# Designing a minibinder against a DUF3301 protein

Target, a DUF3301 domain-containing protein from Oceanospirillales (possibly a single domain): MYLDIQSLFFVTLMAFLFYHWWQSQKVKEIALRHTRRHCKELELQLLDDNINLRGFWLRRDDKGQLRIWRSYNFEFSSTGEERYSGRVVTLGRKVTDLHLDPHRLQ

Starting minibinder, 90 residues: PEEEEEKEENREYKERLRERLEEQRKQMIALTIIVSLLHIYILYDYIREYRPSSLIALLLIIYVAISIILHILAVIYHTIDDEEILAEIP

This is the structural model for those sequences.
Amino acid sequence: MYLDIQSLFFVTLMAFLFYHWWQSQKVKEIALRHTRRHCKELELQLLDDNINLRGFWLRRDDKGQLRIWRSYNFEFSSTGEERYSGRVVTLGRKVTDLHLDPHRLQ
Amino acid sequence: PEEEEEKEENREYKERLRERLEEQRKQMIALTIIVSLLHIYILYDYIREYRPSSLIALLLIIYVAISIILHILAVIYHTIDDEEILAEIP
């Protein structure tokens, strides 16, 4: 009964939001793996073994295609008692930048 | 010795990722089927109830057809993207 043109638009929109959500889960896992490996290579401990999404935007990649740009925060420790911050950036499914704040070296 | 351990870790990660990506793909396919049926049902119900002009009905049919095609293309795109991700793992 209340099924009209707005219902068609709503169903289309909801479906694409679910597709976006699935892509976001995939990208987060990829970014987390890169962050974990980078911390391991530098003998740093990734705190909470997790990253948190800080923001996203649309950007063009090297081939001019629009991709979702994502920025994640994480925390790490070099001595076990201090918390330092880091940032990992993805464009689409690829990690394009990984930055660690200044920290004490081991 | 460390190279062999790294290869085993990559292999294990690749297998776990493949399983998760396959599960997500199954969910996307299921959603696409459900959404396509919903589009068809809502279109049918609307045309039957409101009996719009021939032009409006044609435009709505075109919208639904394009929407279903785009949903299918989105699933295909995610599948191709999944294969590219798995190929990048050594």

The site follows a target helix from a largely hydrophobic stretch (Leu8 to Trp22) into a charged one (Lys26 to Arg37), with target Arg93 nearby. Both binder helices lie against it.

All structures and effects here come from a computer model, and none has been confirmed by experiment. Each candidate mutates the baseline, the best binder so far. Residues belong to the binder unless marked as the target's.

1. What do Leu21Ser and Tyr46Phe do? Prediction: This is a much poorer predicted binder. In the baseline's first helix, Leu21 rests on target Lys26, and Tyr46 on target Asp4 and Ile5. The model cannot place the candidate reliably, leaving the cause open.

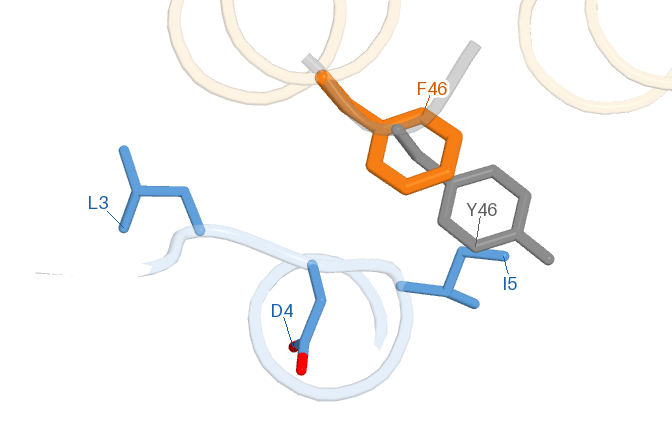
Tyr46Phe, with the old side chain gray, the new one orange, and target Leu3, Asp4 and Ile5 blue. Throughout, dashed lines are the polar contacts of just the one model drawn; the description keeps to bonds found in a majority of the models.

2. How do His39Leu and Tyr50Trp fare? Prediction: They are predicted to impair binding severely, with no dependable arrangement of the complex. Tyr50 only grazes target Leu3, whereas His39 sits among target Leu8, Val11 and Thr12 and hydrogen-bonds to the threonine. Leucine cannot make that bond, which may contribute.

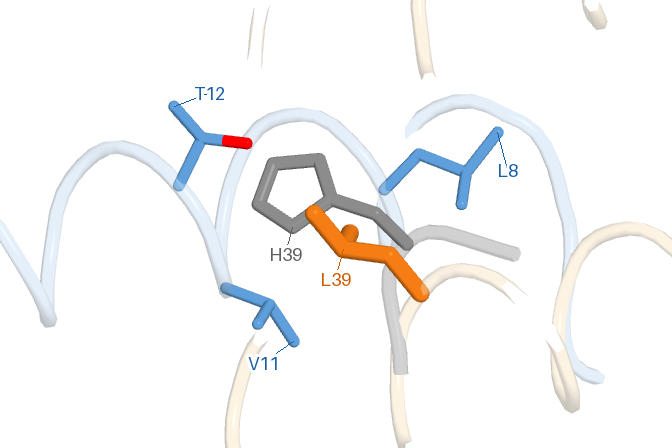
His39Leu beside target Leu8, Val11 and Thr12.

3. What follows from Gln24Phe, His78Asn and Ile85Tyr? Prediction: Predicted binding is improved, and this becomes the baseline. Where Gln24 meets only target Trp22, Phe24 also reaches target Gln25, Lys26 and Glu29, plausibly because a ring can cover the carbon stems of polar side chains. In the second helix, Asn78 keeps the hydrogen bond to target Gln23, while Tyr85 retains target Ile30 and Arg93 and trades target Lys26 for Lys94. The contributions cannot be separated.

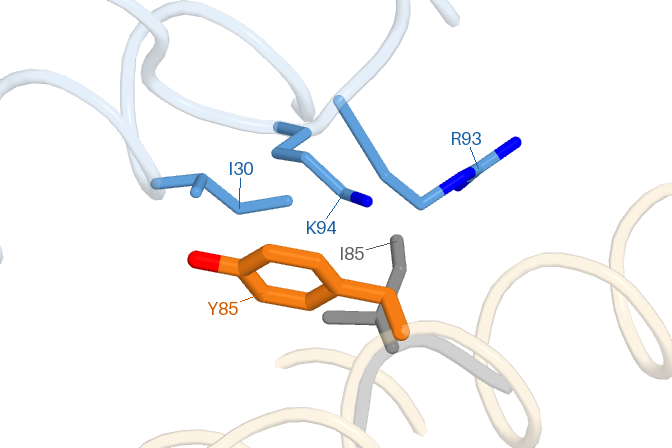
Ile85Tyr beside target Ile30, Arg93 and Lys94, with the old binder laid onto the new pose.

4. What about Tyr13Phe, Tyr77Ile, Asn78Ile and Tyr85Ile? Prediction: The candidate is far less likely to bind, by the model, and its placement is uncertain. Isoleucine cannot supply Asn78's hydrogen bond to target Gln23. The packing of Tyr13 against target Arg33 and Arg37, or of Tyr85 around target Arg93, could also suffer.

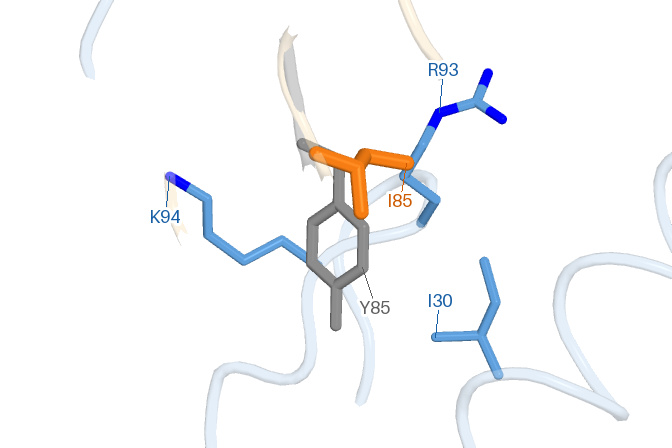
Tyr85Ile beside target Ile30, Arg93 and Lys94, with the candidate laid onto the baseline's pose.

5. How do Phe24Ser, Asp45Met and Tyr63His compare? Prediction: Predicted binding is greatly reduced, and no trustworthy pose emerges. Serine removes the ring beside target Trp22, and methionine replaces a neighbor of target Leu3. Histidine may be too short to match Tyr63, which touches target Leu8 and Phe9 and hydrogen-bonds to target Thr12.

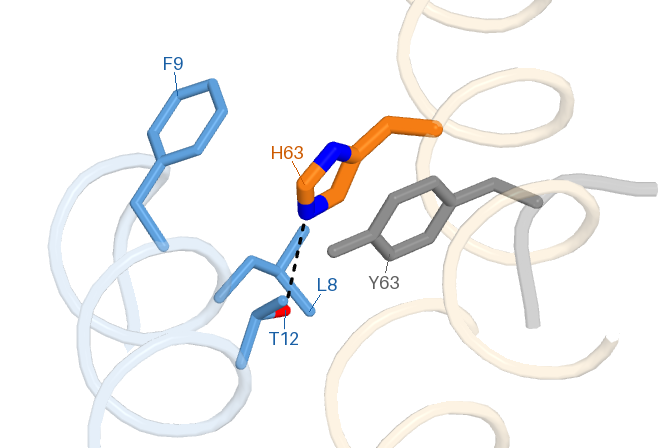
Tyr63His beside target Leu8, Phe9 and Thr12.

6. What happens with Glu9Gln, Tyr13Asn, Tyr46Ile and Tyr85Glu? Prediction: The modelled interaction gets much weaker. Gln9 picks up target Lys40 and Ile46 adds target Leu8, but Asn13 and Glu85 hardly reach the surfaces the tyrosines cover. Lost aromatic packing against the target's arginines probably outweighs the gains.

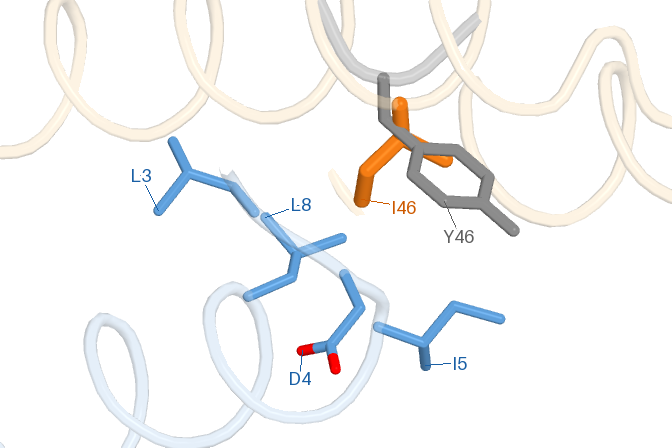
Tyr46Ile beside target Leu3, Asp4, Ile5 and Leu8.

7. What do Leu31Phe and Asp81Glu do? Prediction: They are predicted to improve binding, and both carry forward. Leu31 touches target Phe18, while Phe31 spans target Ala15, Phe18 and Tyr19, suggesting that a ring fills this hydrophobic patch better. Glu81 keeps the salt bridges to target Arg67 and Arg93, and its extra length may help too.

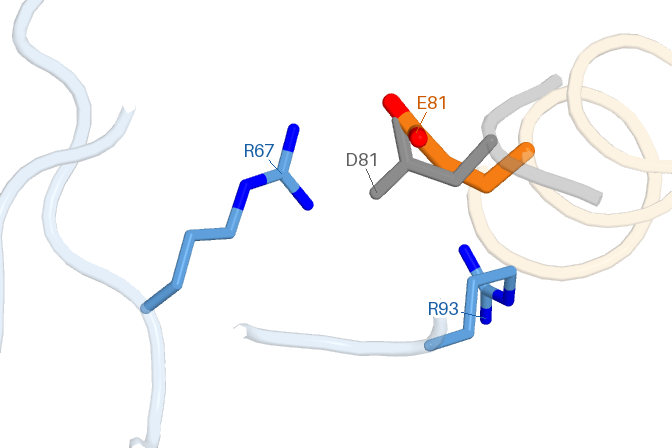
Asp81Glu beside target Arg67 and Arg93.

8. How do Ile42Val and Glu88Leu fare? Prediction: This is a poorer predicted binder. The smaller Val42 keeps target Ser7 and Leu8 but loses target Leu3 and Val11. Position 88 has little contact before or after, so thinner hydrophobic packing at 42 seems the likelier cause.

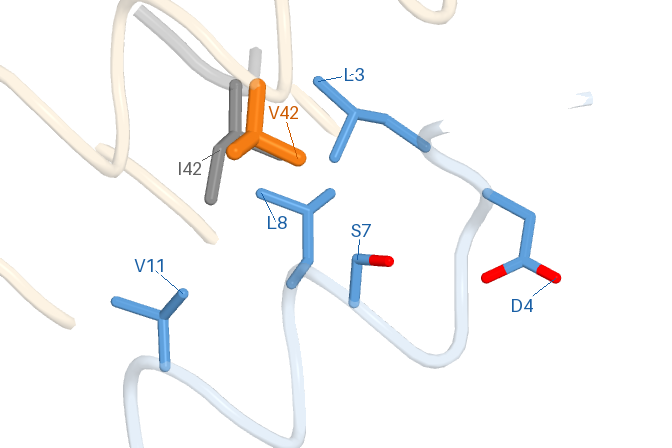
Ile42Val beside target Leu3, Ser7, Leu8 and Val11.

9. What about His39Leu, Tyr63Asp, Tyr77Phe and Glu81Ser? Prediction: Predicted binding is sharply reduced, and the model cannot settle on a complex. The mutations replace both hydrogen-bond partners of target Thr12 and remove the charge paired with target Arg67 and Arg93. Any of these changes could matter.

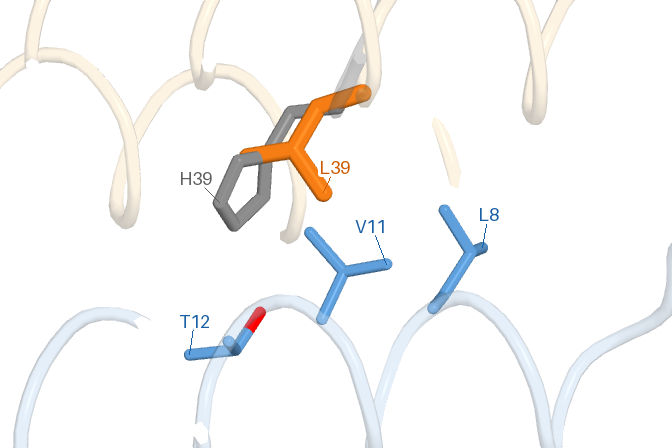
His39Leu beside target Leu8, Val11 and Thr12.

10. What follows from Tyr13Leu and Phe24Arg? Prediction: The candidate is much less likely to bind, by the model. Leu13 loses target Arg33 and Arg37. Arg24 forms a salt bridge with target Glu29 but gives up target Trp22 and Gln25. The new charge pair apparently cannot make up for the two rings.

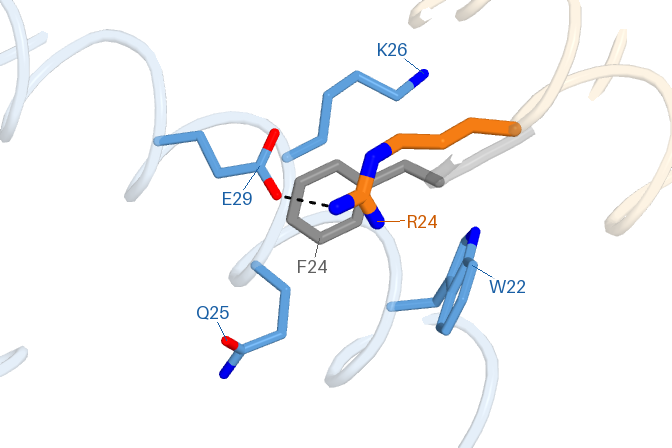
Phe24Arg beside target Trp22, Gln25, Lys26 and Glu29.

11. How do Arg20Asp, Leu21Tyr and Tyr85Asp compare? Prediction: The modelled interaction gets weaker. Arg20 pairs with target Glu29 while lying near the like-charged target Arg33, and Asp20 merely swaps the attraction and repulsion. Tyr21 keeps leucine's partners. Asp85 gains a salt bridge to target Arg93 but loses tyrosine's packing, possibly a poor exchange.

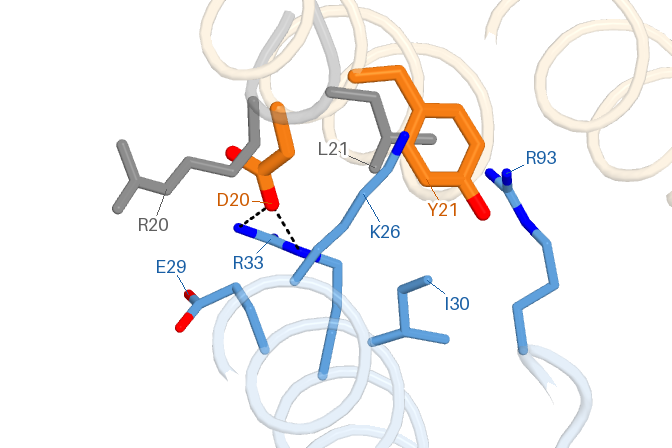
Arg20Asp and Leu21Tyr with target Lys26, Glu29, Ile30, Arg33 and Arg93.

12. What happens with Pro1Gly, Gln27Lys, Ser67Ala and Ala74Ile? Prediction: This is a better predicted binder and the new baseline. Ala74 has no consistent contact, whereas Ile74 reaches target Phe16 and Tyr19, and nearby Leu70 now meets target Phe16. The other mutated positions show no change in contacts, so covering these rings is a plausible, though not isolated, explanation.

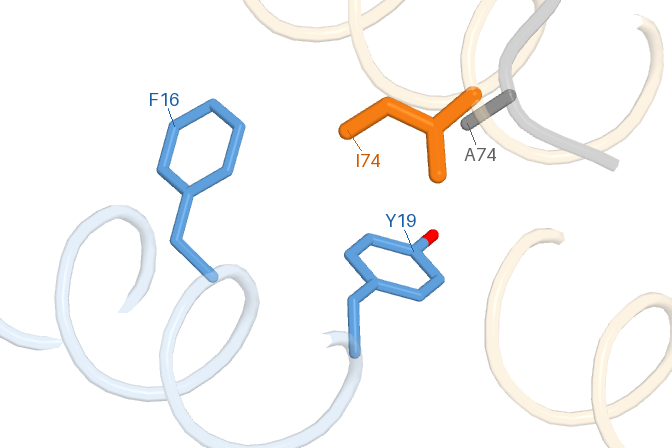
Ala74Ile beside target Phe16 and Tyr19.

13. What do Leu21Arg, Phe31Tyr, Leu38Gly and Tyr85Phe do? Prediction: They are predicted to impair binding greatly. Arg21 loses target Ile30 and puts positive charge beside target Lys26. Tyr31 hydrogen-bonds to the backbone of target Ala15 but leaves target Tyr19. Gly38 loses target Val11 and may loosen the helix, while Phe85 keeps tyrosine's partners.

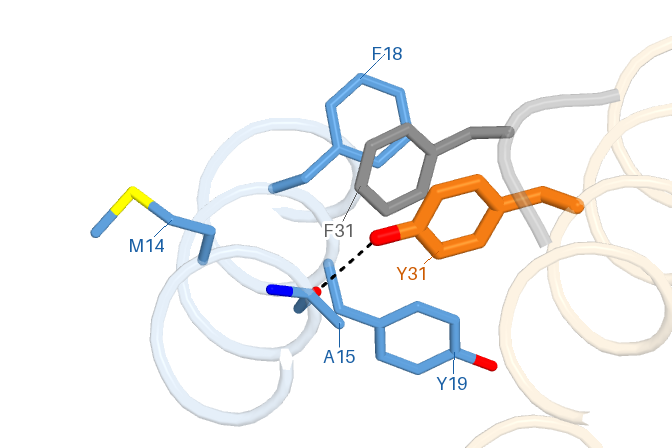
Phe31Tyr beside target Met14, Ala15, Phe18 and Tyr19.

14. How do Lys27Tyr and Ala67Gln fare? Prediction: Predicted binding is essentially unchanged, so the baseline stays. Tyr27 lies against target Trp22, as lysine does. Gln67 engages target Thr12 more fully, but losses elsewhere, at target Tyr2, Leu3 and Phe16, may offset this.

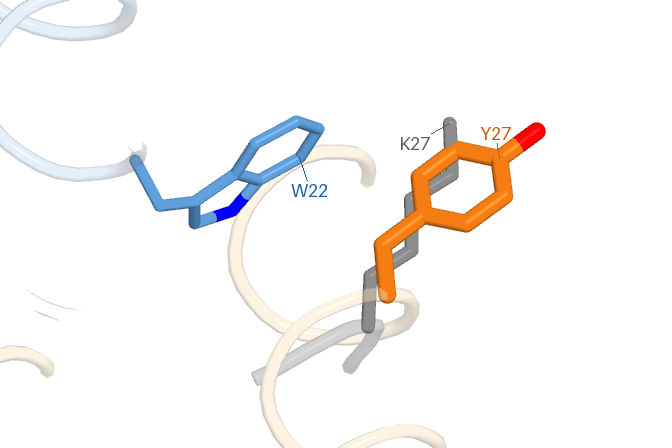
Lys27Tyr beside target Trp22.

15. What about Glu9Gln, Phe24Arg and His71Asp? Prediction: The modelled interaction gets far weaker. Position 9 is peripheral. Arg24 again exchanges broad packing for a salt bridge to target Glu29. Asp71 keeps target Tyr19 but loses target Phe16, and its charge probably suits this aromatic surface poorly.

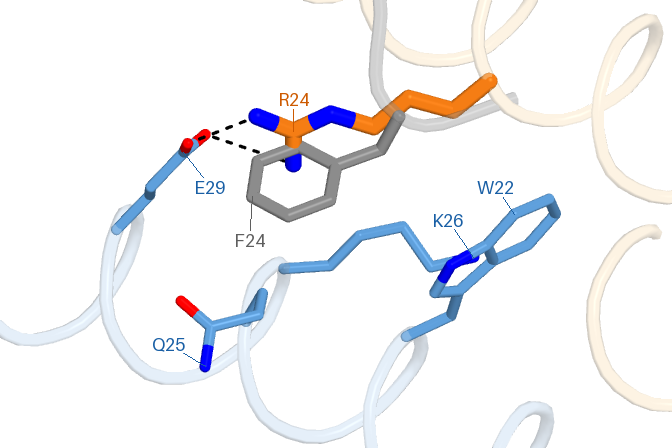
Phe24Arg beside target Trp22, Gln25, Lys26 and Glu29.

16. What follows from Glu9Trp, Leu21Lys, Phe31Tyr and Tyr41Phe? Prediction: This is a far poorer predicted binder. Trp9 gains target Arg33 and Phe41 keeps target Leu3, but Lys21 loses target Lys26 and Ile30. Tyr31 again trades target Tyr19 for a backbone hydrogen bond. As in candidate 13, Tyr31 arrives with a positive residue at 21, so neither can be blamed alone.

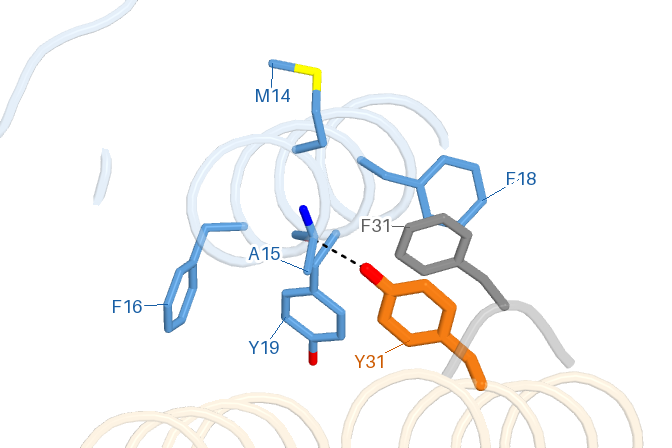
Phe31Tyr beside target Ala15, Phe16, Phe18 and Tyr19.

17. How do Lys27Gln, Ile74Ala, Asn78His and Glu81Asp compare? Prediction: Predicted binding is much reduced. All four restore starting residues. Gln27 adds a hydrogen bond to target Trp22, but Ala74 loses target Phe16, His78 loses hydrogen bonding to target Arg93, and Asp81 loses the salt bridge to target Arg67. Together, these second-helix contacts appear important.

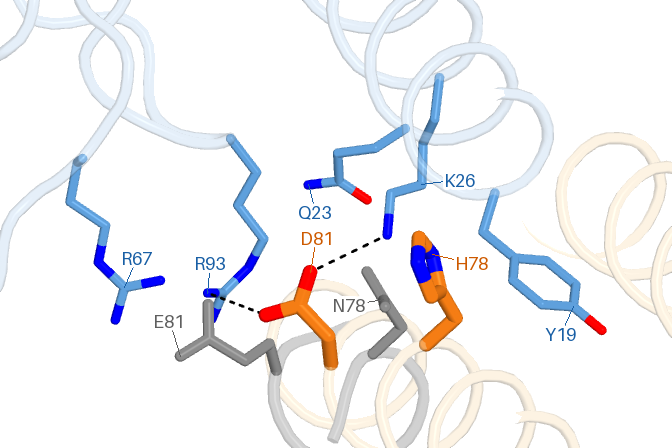
Asn78His and Glu81Asp with target Tyr19, Gln23, Lys26, Arg67 and Arg93.

18. What happens with His39Ser and Glu81Tyr? Prediction: The candidate is far less likely to bind, by the model. Ser39 only brushes target Leu8 and Val11 and lacks the bond to target Thr12. Tyr81 hydrogen-bonds to the backbone of target Arg93 but forfeits the salt bridge to target Arg67. Either loss could explain the drop.

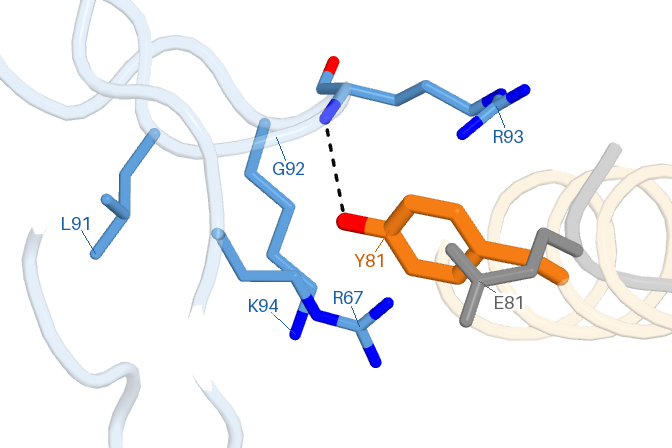
Glu81Tyr beside target Arg67, Gly92 and Arg93.

Candidate 12 is the best overall, and a far better predicted binder than the start. It carries Pro1Gly, Gln24Phe, Gln27Lys, Leu31Phe, Ser67Ala, Ala74Ile, His78Asn, Asp81Glu and Ile85Tyr.

Final sequence: GEEEEEKEENREYKERLRERLEEFRKKMIAFTIIVSLLHIYILYDYIREYRPSSLIALLLIIYVAIAIILHILIVIYNTIEDEEYLAEIP

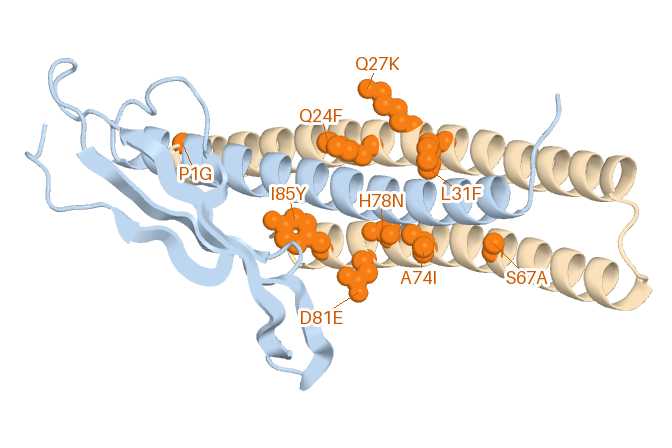
The final complex, with the target pale blue, the binder pale orange, and side chains that differ from the start as orange spheres.

What does this target want from a binder? Because the mutations come in groups, each positional preference is an inference. Along the target's hydrophobic stretch, the predictions favor substantial nonpolar side chains: Phe24, Phe31, Leu38, Ile42 and Ile74, with His71 beside the target's rings. They also favor His39 and Tyr63, which combine packing with hydrogen bonds to target Thr12. Around the target's charged residues, they favor packing by Tyr13, Leu21 and Tyr85, hydrogen bonds from Asn78, and a negative Glu81 near target Arg67 and Arg93. Positions 27 and 67 appear more tolerant.

The predictions disfavor smaller side chains at the packing positions, positive charge at 21 or 24, acids at 63, 71 or 85, and tyrosine at 31. In these candidates, a new salt bridge or hydrogen bond generally fails to make up for lost packing.